# Editing a nanobody against a Blautia acyltransferase

A methionine, its flexible, sulfur-bearing side chain set among loops rich in glycine and proline, distinguishes this site on an acyltransferase from Blautia. The binder is a 125-residue nanobody that meets the site with its CDR2 and CDR3 loops. All structures and binding effects here are computed, not measured.

Target sequence: MIELADNVRLSFNVTFVTHDGGTWAFRDNKRYADVIRYGKIYVGEHTFIGTGVIIMPGVTIGKRCVIGAGAVITRDIPANSVAVGVPAKVISTTEQYAEKCLKEQRTYNKEEYLRDKRKYLLEWLK

Starting nanobody: QVQLVESGGGSVQAGGSLRLSCAASGSVSSFHEMGWFRQAPGKEREGVAALKIVAGVPYYANSVKGRFTVSLDNAKNTVYLQMNSLKPEDTALYYCAAKKGYSYYDEIFEDMDYWGQGTQVTVSA

Backbone model:
């Protein structure tokens, strides 16, 4: 039901939903008593899954993705994508995200950074 | 309607290779899943290999893993099945199939919307 490829990294409280519990609402009706919904989940290699992400049944996530914290993944995600939100949407490529991170690192004042690394990083993270 | 046309079937000796093609009359980028099924005489039709189109992730039956490769050429609207190290038990009528709609609790190889006519693959000992 759940397959994680090589080097997948999960943060905390990631939920893999493999069944449709919503069928409980109508399974006591004999017409629907045997309704069962399943979906295999696959996460491609080197993908990072953020804290509190929920992945719905039948979702395939491509390789080298970054899934933002708290996202609810309701549809397949292309390889090399950054996806965020509820429902999750692709907002950039992984490469674009990497370039953004590199730019933010480069905008640090190198002299100030070396003298007061802790203070500067705390202000940056705010 | 979408039409799927298979080609590339034929006869080969065990250990040989074949490449099947499935040309779609519409854009394959609009499909959720596209892949290959086979049916040997007296047996139920079974899923062989399929590609989840958006994620680009292939899925294979255990009996063909490591020997078969499914791939897609978007420009030609064509899905391929490269079959290597063929065995007599691979003998079957091979069908191309596609699933267009996304469903919330999707399963690979299930609920295909479109089917080709089939192409015969025969592997002799």

Numbering is sequential along each chain and follows no antibody scheme. Edits are always in the binder, and each candidate is compared with the parent sequence, the best design up to that point.

## K52H+V54Y

Should K52H+V54Y be considered a predicted gain-of-binding variant?

Prediction: No, it loses binding by a wide margin. In the parent's CDR2, Lys52 forms a salt bridge with target Asp76 and hydrogen bonds to target Thr60 and the Gly58 backbone. Val54 rests against target Asp76 and Pro78. The candidate cannot be placed reliably. Histidine is shorter and mostly uncharged, and tyrosine is bulky, so either could be responsible.

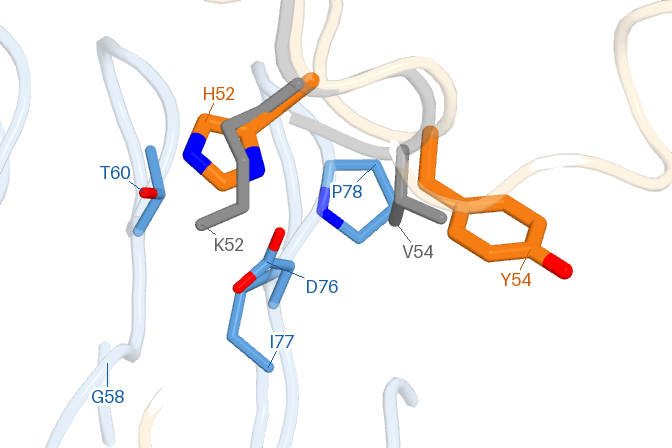
K52H+V54Y laid onto the parent's pose near target Gly58, Thr60, Asp76 and Pro78, with old side chains gray, new ones orange and target residues blue. These views use one predicted model apiece and draw its polar contacts as dashes; the text follows the consensus of the predictions, so the two can differ.

## E33Q+A55S

Is the modelled interaction with the target likely to be reinforced by E33Q+A55S?

Prediction: No, likely undermined severely. Binder Glu33, in CDR1, has no lasting target contact, while Ala55 in CDR2 sits against target Thr60. No dependable pose emerges, and the old contacts do not explain why such modest edits cost so much.

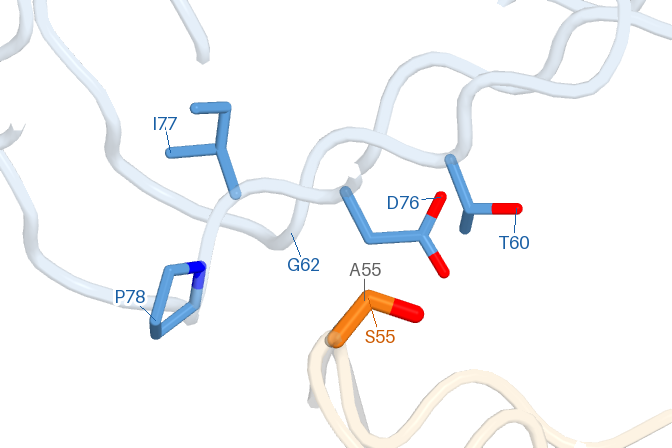
A55S beside target Thr60, Asp76 and Pro78.

## S103L+Y105R

Rate S103L+Y105R as positive, negative, or null for predicted affinity.

Prediction: Negative, most likely. In CDR3, Ser103 makes no consistent contact, but Tyr105 lies against target His19, Asp20, Arg37 and Pro57. The candidate's placement is uncertain. Arginine gives up the aromatic ring and may bring a positive charge near target Arg37, though Leu103 could also contribute.

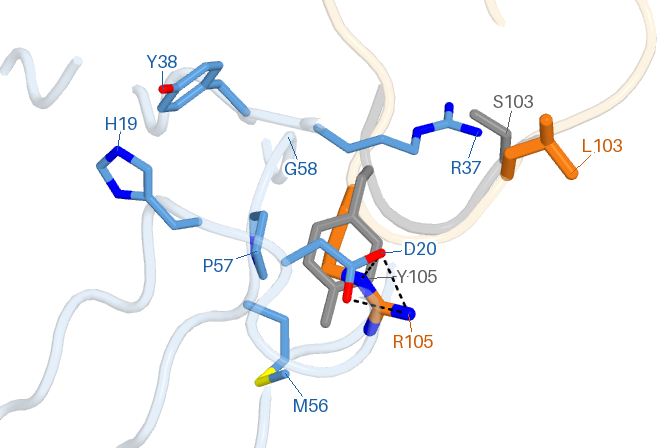
S103L+Y105R with target His19, Asp20, Arg37 and Pro57.

## K52R+E107Q

Does K52R+E107Q favour computed binding or disfavour it?

Prediction: Favours it. Binder Arg52 keeps lysine's links to target Gly58, Thr60 and Asp76, and Gln107 in CDR3 touches target Tyr38 as glutamate does. Binder Tyr59 gains target Tyr42, while binder Tyr105 loses target His19. Arginine's broad charged head may serve several partners better, or removing the acid may help; the contacts do not settle it. Both edits enter the parent sequence.

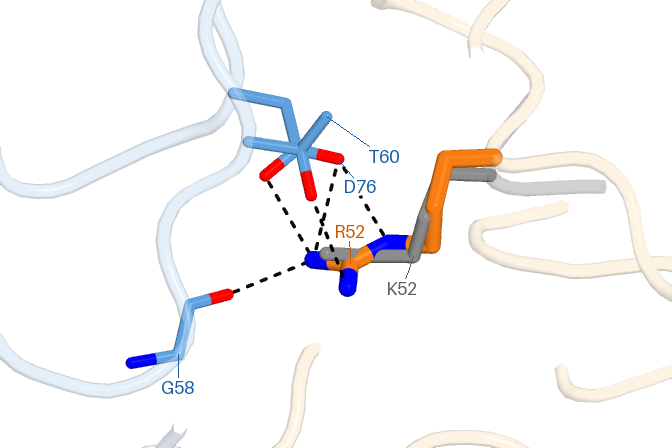
K52R with target Gly58, Thr60 and Asp76.

## A55V+Y105T

Compare the A55V+Y105T variant with the parent sequence: which is expected to bind more tightly?

Prediction: The parent does, by far. Its Ala55 meets target Thr60, and its Tyr105 spans target Asp20, Arg37, Tyr38 and Pro57. The candidate finds no convincing pose. Valine may crowd the first spot, and threonine is probably too short to cover the second.

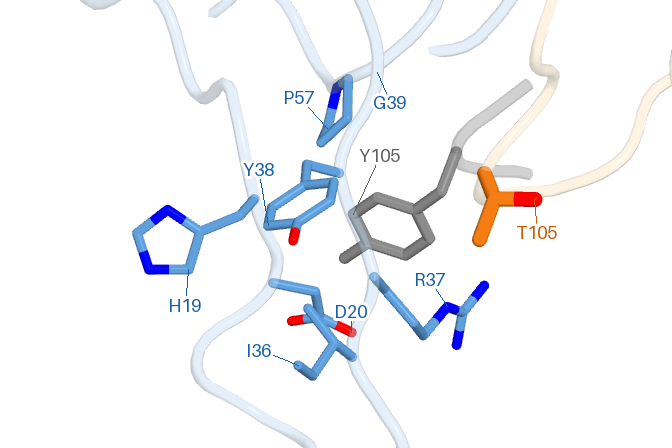
Y105T among target Asp20, Arg37, Tyr38 and Pro57.

## Y104H+Y105F

Could you please tell me whether Y104H+Y105F loses or gains predicted affinity relative to the parent sequence?

Prediction: Neither gain nor loss. In CDR3, Tyr104 leans on target Met56, whereas His104 touches target Pro57 and Thr74 and hydrogen bonds to the backbone at Pro57 and Gly58. Binder Phe105 keeps all of tyrosine's contacts, suggesting that the ring matters more there than the hydroxyl. The parent stays.

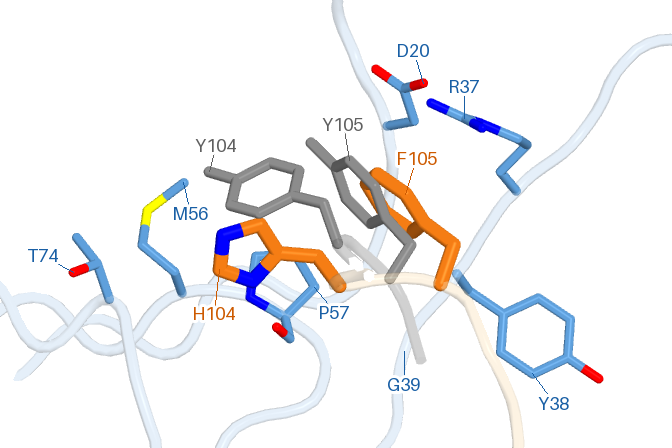
Y104H+Y105F with target Arg37, Tyr38, Met56, Pro57 and Thr74.

## V54R+Q107E

Should V54R+Q107E count as a gain-of-binding variant in the model?

Prediction: No, it loses binding. Binder Arg54 keeps valine's contacts with target Asp76 and Pro78 and adds a hydrogen bond to the Asp76 backbone. Where Gln107 rests on target Tyr38, Glu107 only grazes target Tyr38, Gly39 and Lys40. That looser fit may outweigh the new bond, although neither edit is tested alone.

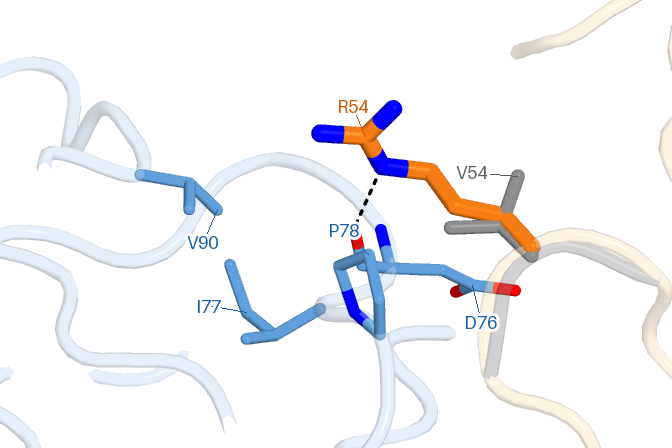
V54R beside target Asp76, Ile77 and Pro78.

## R52F+Y105F

Is the computed interaction likely to be reinforced by R52F+Y105F?

Prediction: No, likely undermined, and badly. No trustworthy pose results. Binder Phe105 has already preserved the contacts with target Asp20, Arg37, Tyr38 and Pro57 in another candidate, so suspicion falls on Phe52. Its side chain can neither pair with target Asp76 nor donate hydrogen bonds to target Gly58 and Thr60.

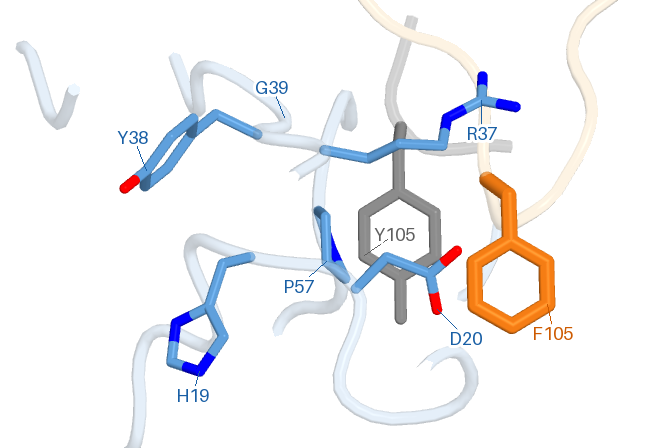
Y105F among target Asp20, Arg37, Tyr38 and Pro57.

## Y102Q+D106T

Rate Y102Q+D106T as positive, negative, or null for expected affinity.

Prediction: Positive, most likely. In CDR3, Gln102 reproduces tyrosine's hydrogen bond to the target Thr74 backbone and its contact with target Arg75. Binder Asp106 skims target Gly39, Lys40 and Gly58, while Thr106 skims target Tyr38. Binder Tyr104 picks up target Pro57, and binder Tyr59 loses target Lys40. Shedding a charge that has no firm partner may help, but the credit is shared. Both edits are carried forward.

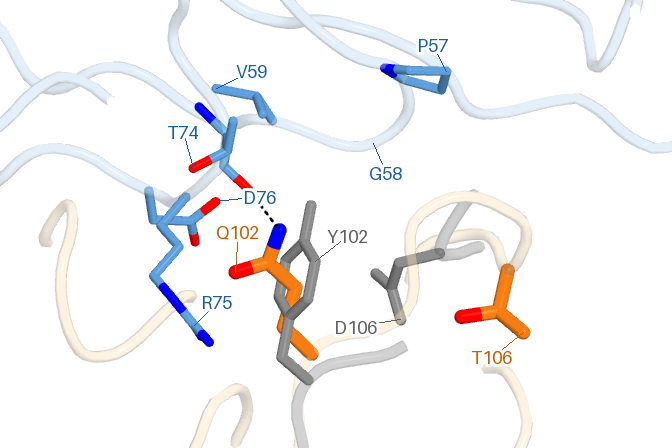
Y102Q+D106T near target Gly58, Thr74 and Arg75.

## R52S+Y104F

Does R52S+Y104F favour modelled binding or disfavour it?

Prediction: Strongly disfavours it. The candidate has no reliable placement. Binder Ser52 is uncharged and probably too short to link target Gly58, Thr60 and Asp76 as arginine does. Binder Phe104 keeps the ring that meets target Met56, Pro57 and Thr74, making it the less likely cause.

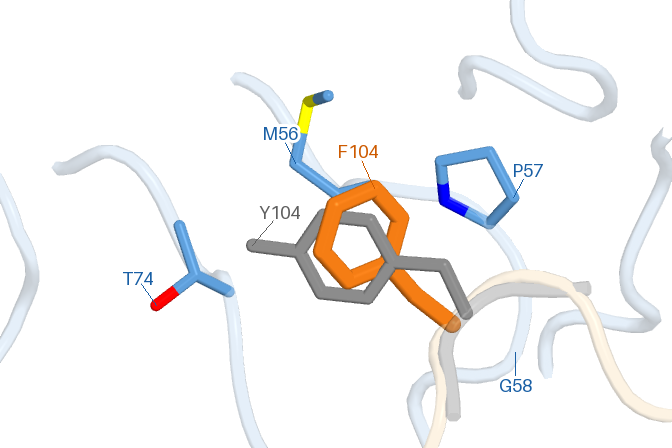
Y104F beside target Met56, Pro57 and Thr74.

## Y105R+T106S

Between Y105R+T106S and the parent sequence, which is predicted to bind more tightly?

Prediction: The parent does. Binder Arg105 keeps target Arg37 but loses Asp20, Tyr38 and Pro57, and Ser106 gives up threonine's faint touch on target Tyr38. Binder Gln102 also leaves target Thr74 and Arg75, though binder Tyr59 gains packing against target Lys40 and Thr60. The ring at 105 may help seat the whole loop.

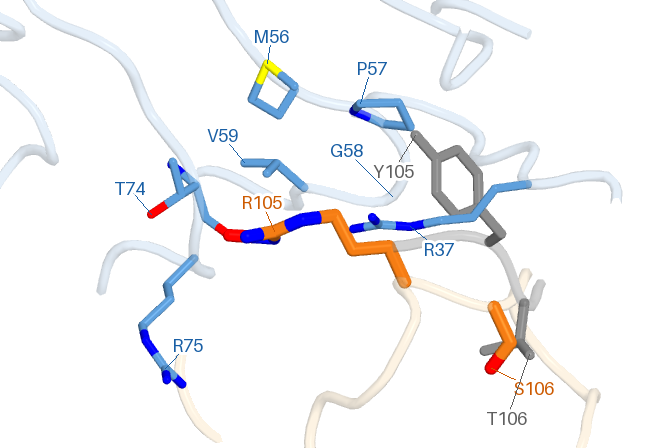
Y105R+T106S with target Arg37, Pro57, Thr74 and Arg75.

## Y104V+Q107T

Would you tell me whether Y104V+Q107T is expected to lose or gain affinity against the parent sequence?

Prediction: It loses affinity. Binder Val104 leaves target Met56, Pro57 and Thr74 and merely brushes target Arg37. Binder Thr107 retains glutamine's hydrogen bond to the target Tyr38 backbone but not its packing. Binder Tyr105 also loses Tyr38, and Gln102 shifts its backbone partner from target Thr74 to Asp76. The shorter side chains seem to unsettle CDR3.

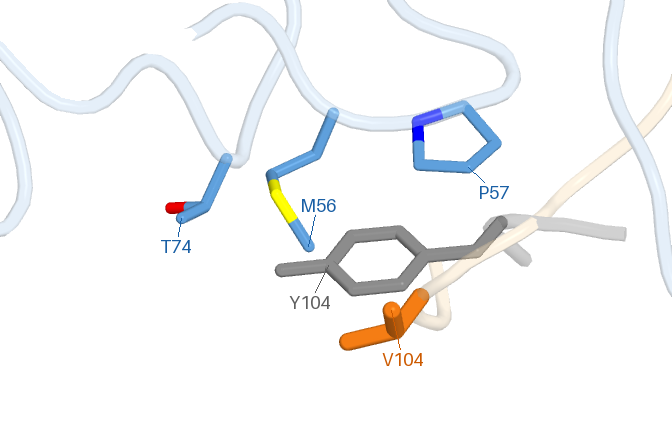
Y104V near target Met56, Pro57 and Thr74.

## Q102F

Should Q102F be considered a computed gain-of-binding variant?

Prediction: Yes, it gains binding. Binder Phe102 gives up the hydrogen bond to the target Thr74 backbone, keeps target Arg75 and adds target Gly58. A flat ring can lie close to glycine, which has no side chain, and this packing apparently outweighs the lost bond. The edit joins the parent sequence.

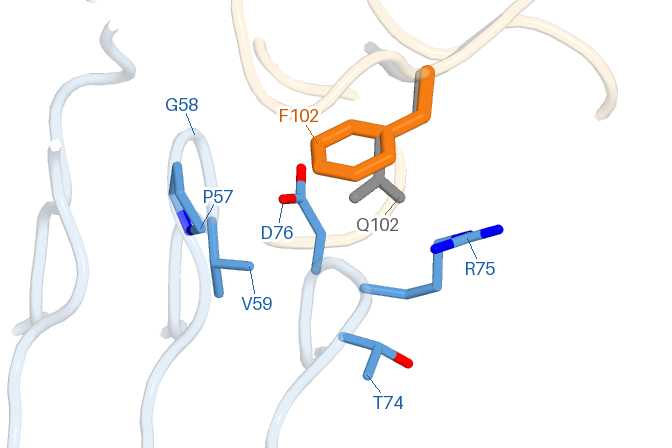
Q102F with target Gly58, Thr74 and Arg75.

## Y104M+Y105F

Is the predicted interaction likely to be reinforced by Y104M+Y105F?

Prediction: No, likely undermined. Binder Met104 holds target Met56 and Pro57 but loses Thr74. Binder Phe105 again keeps tyrosine's contacts, and Phe102 gains target Val59. Since Phe105 is tolerated alongside His104, the likelier cause is a flexible chain replacing the ring at 104.

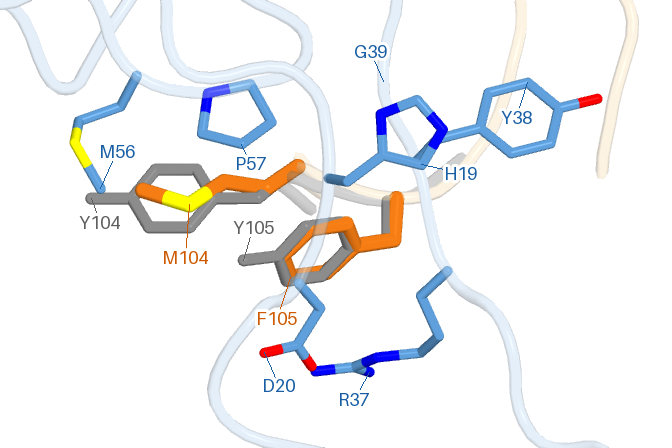
Y104M+Y105F among target Arg37, Tyr38, Met56 and Pro57.

## Y104I

Rate Y104I as positive, negative, or null for modelled affinity.

Prediction: Strongly negative, most likely. Binder Ile104 only glances off target Gly39 and Pro57, abandoning Met56 and Thr74. Binder Gln107 loses a hydrogen bond to the target Lys40 backbone. New contacts, from binder Tyr59 to target Lys40 and from Tyr105 to target Arg37, do not compensate. This lone edit suggests that position 104 needs a ring's shape more than simple hydrophobicity.

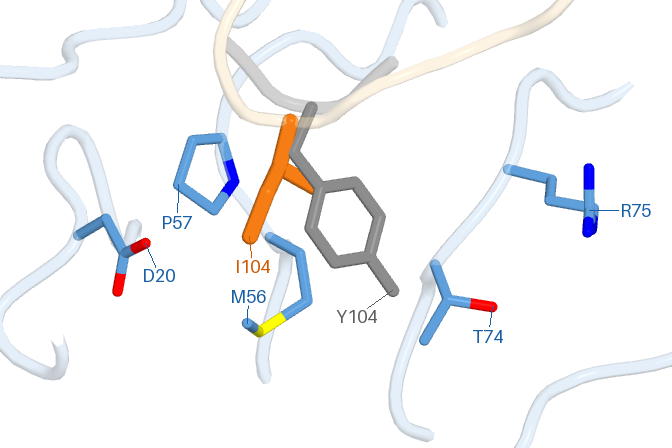
Y104I near target Met56, Pro57 and Thr74.

## A55Y

Does A55Y favour predicted binding or disfavour it?

Prediction: Disfavours it heavily. The methyl group of binder Ala55 sits against target Thr60, and with tyrosine in its place no credible pose remains. As this is the only edit, the simplest inference is that CDR2 approaches too closely here to admit a large ring.

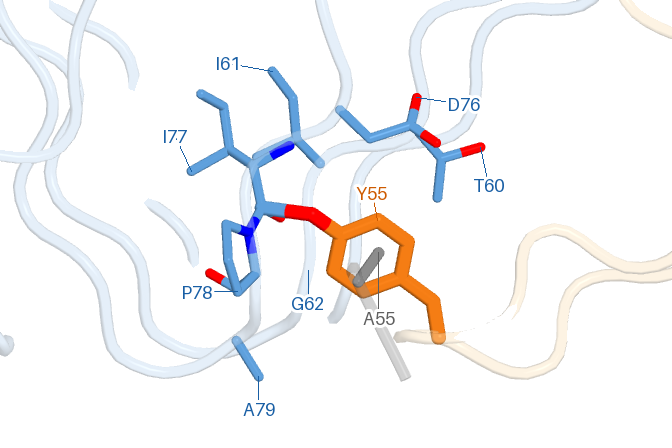
A55Y beside target Thr60, Ile61, Gly62 and Pro78.

## V54I+A55S

Compare V54I+A55S with the parent sequence: which binds more tightly in the model?

Prediction: The parent does. Binder Ile54 keeps valine's contacts with target Asp76 and Pro78, and Ser55 adds a hydrogen bond to target Thr60. However, binder Arg52 and Tyr59 both lose their hydrogen bonds to Thr60, although Tyr59 now rests against it. Binder Gln107 also loses its bond to the target Lys40 backbone. Serine may be competing for a hydroxyl that already has partners, though isoleucine's bulk could contribute.

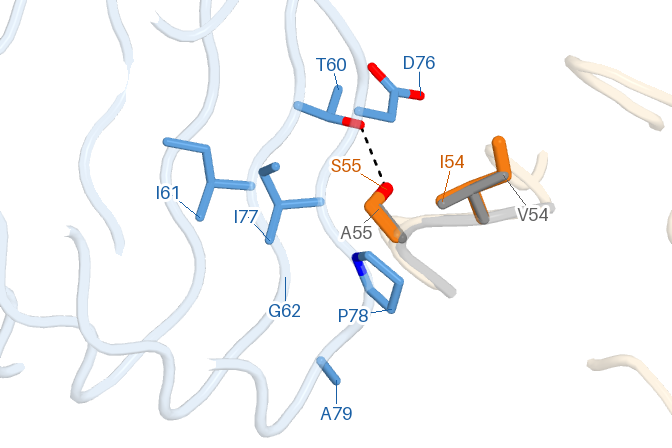
V54I+A55S with target Thr60, Asp76 and Pro78.

## The resulting design

The best design is the Q102F candidate, which differs from the start by K52R+Y102F+D106T+E107Q. It is predicted to bind far better than the starting nanobody, with moderate confidence in the modelled interface.

Final nanobody: QVQLVESGGGSVQAGGSLRLSCAASGSVSSFHEMGWFRQAPGKEREGVAALRIVAGVPYYANSVKGRFTVSLDNAKNTVYLQMNSLKPEDTALYYCAAKKGFSYYTQIFEDMDYWGQGTQVTVSA

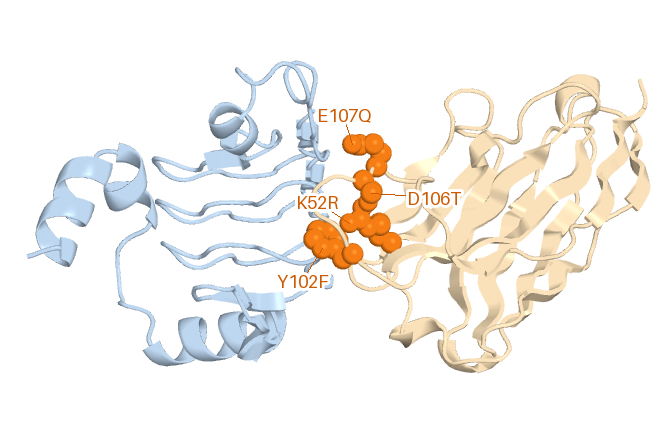
The whole final complex, with the target pale blue, the binder pale orange and the side chains that differ from the start as orange spheres.

## What this target wants from a binder

In CDR2, the predictions favour a long, positively charged side chain at position 52 that links target Gly58, Thr60 and Asp76. Arginine or lysine fills that role, whereas every candidate with histidine, phenylalanine or serine there fares far worse, always alongside another edit. Binder Val54 and Ala55 appear best left compact and nonpolar. Binder Val57 and Tyr59, never edited, complete the contacts around target Tyr42 and Thr60.

In CDR3, the predictions favour rings: phenylalanine at 102 against target Gly58 and Arg75, tyrosine at 104 against target Met56, Pro57 and Thr74, and tyrosine at 105 across target Asp20, Arg37, Tyr38 and Pro57. His104 with Phe105 is a comparable alternative. Neutral, polar Thr106 and Gln107 are preferred to the starting acids, though each arrives in a pair, and Gln107 hydrogen bonds to the backbone of target Tyr38 and Lys40.

The predictions argue against losing the charge at 52, adding bulk at 55, placing aliphatic side chains at 104 and removing the ring at 105. They also suggest that a new hydrogen bond is worth little when neighbouring contacts are lost along the way.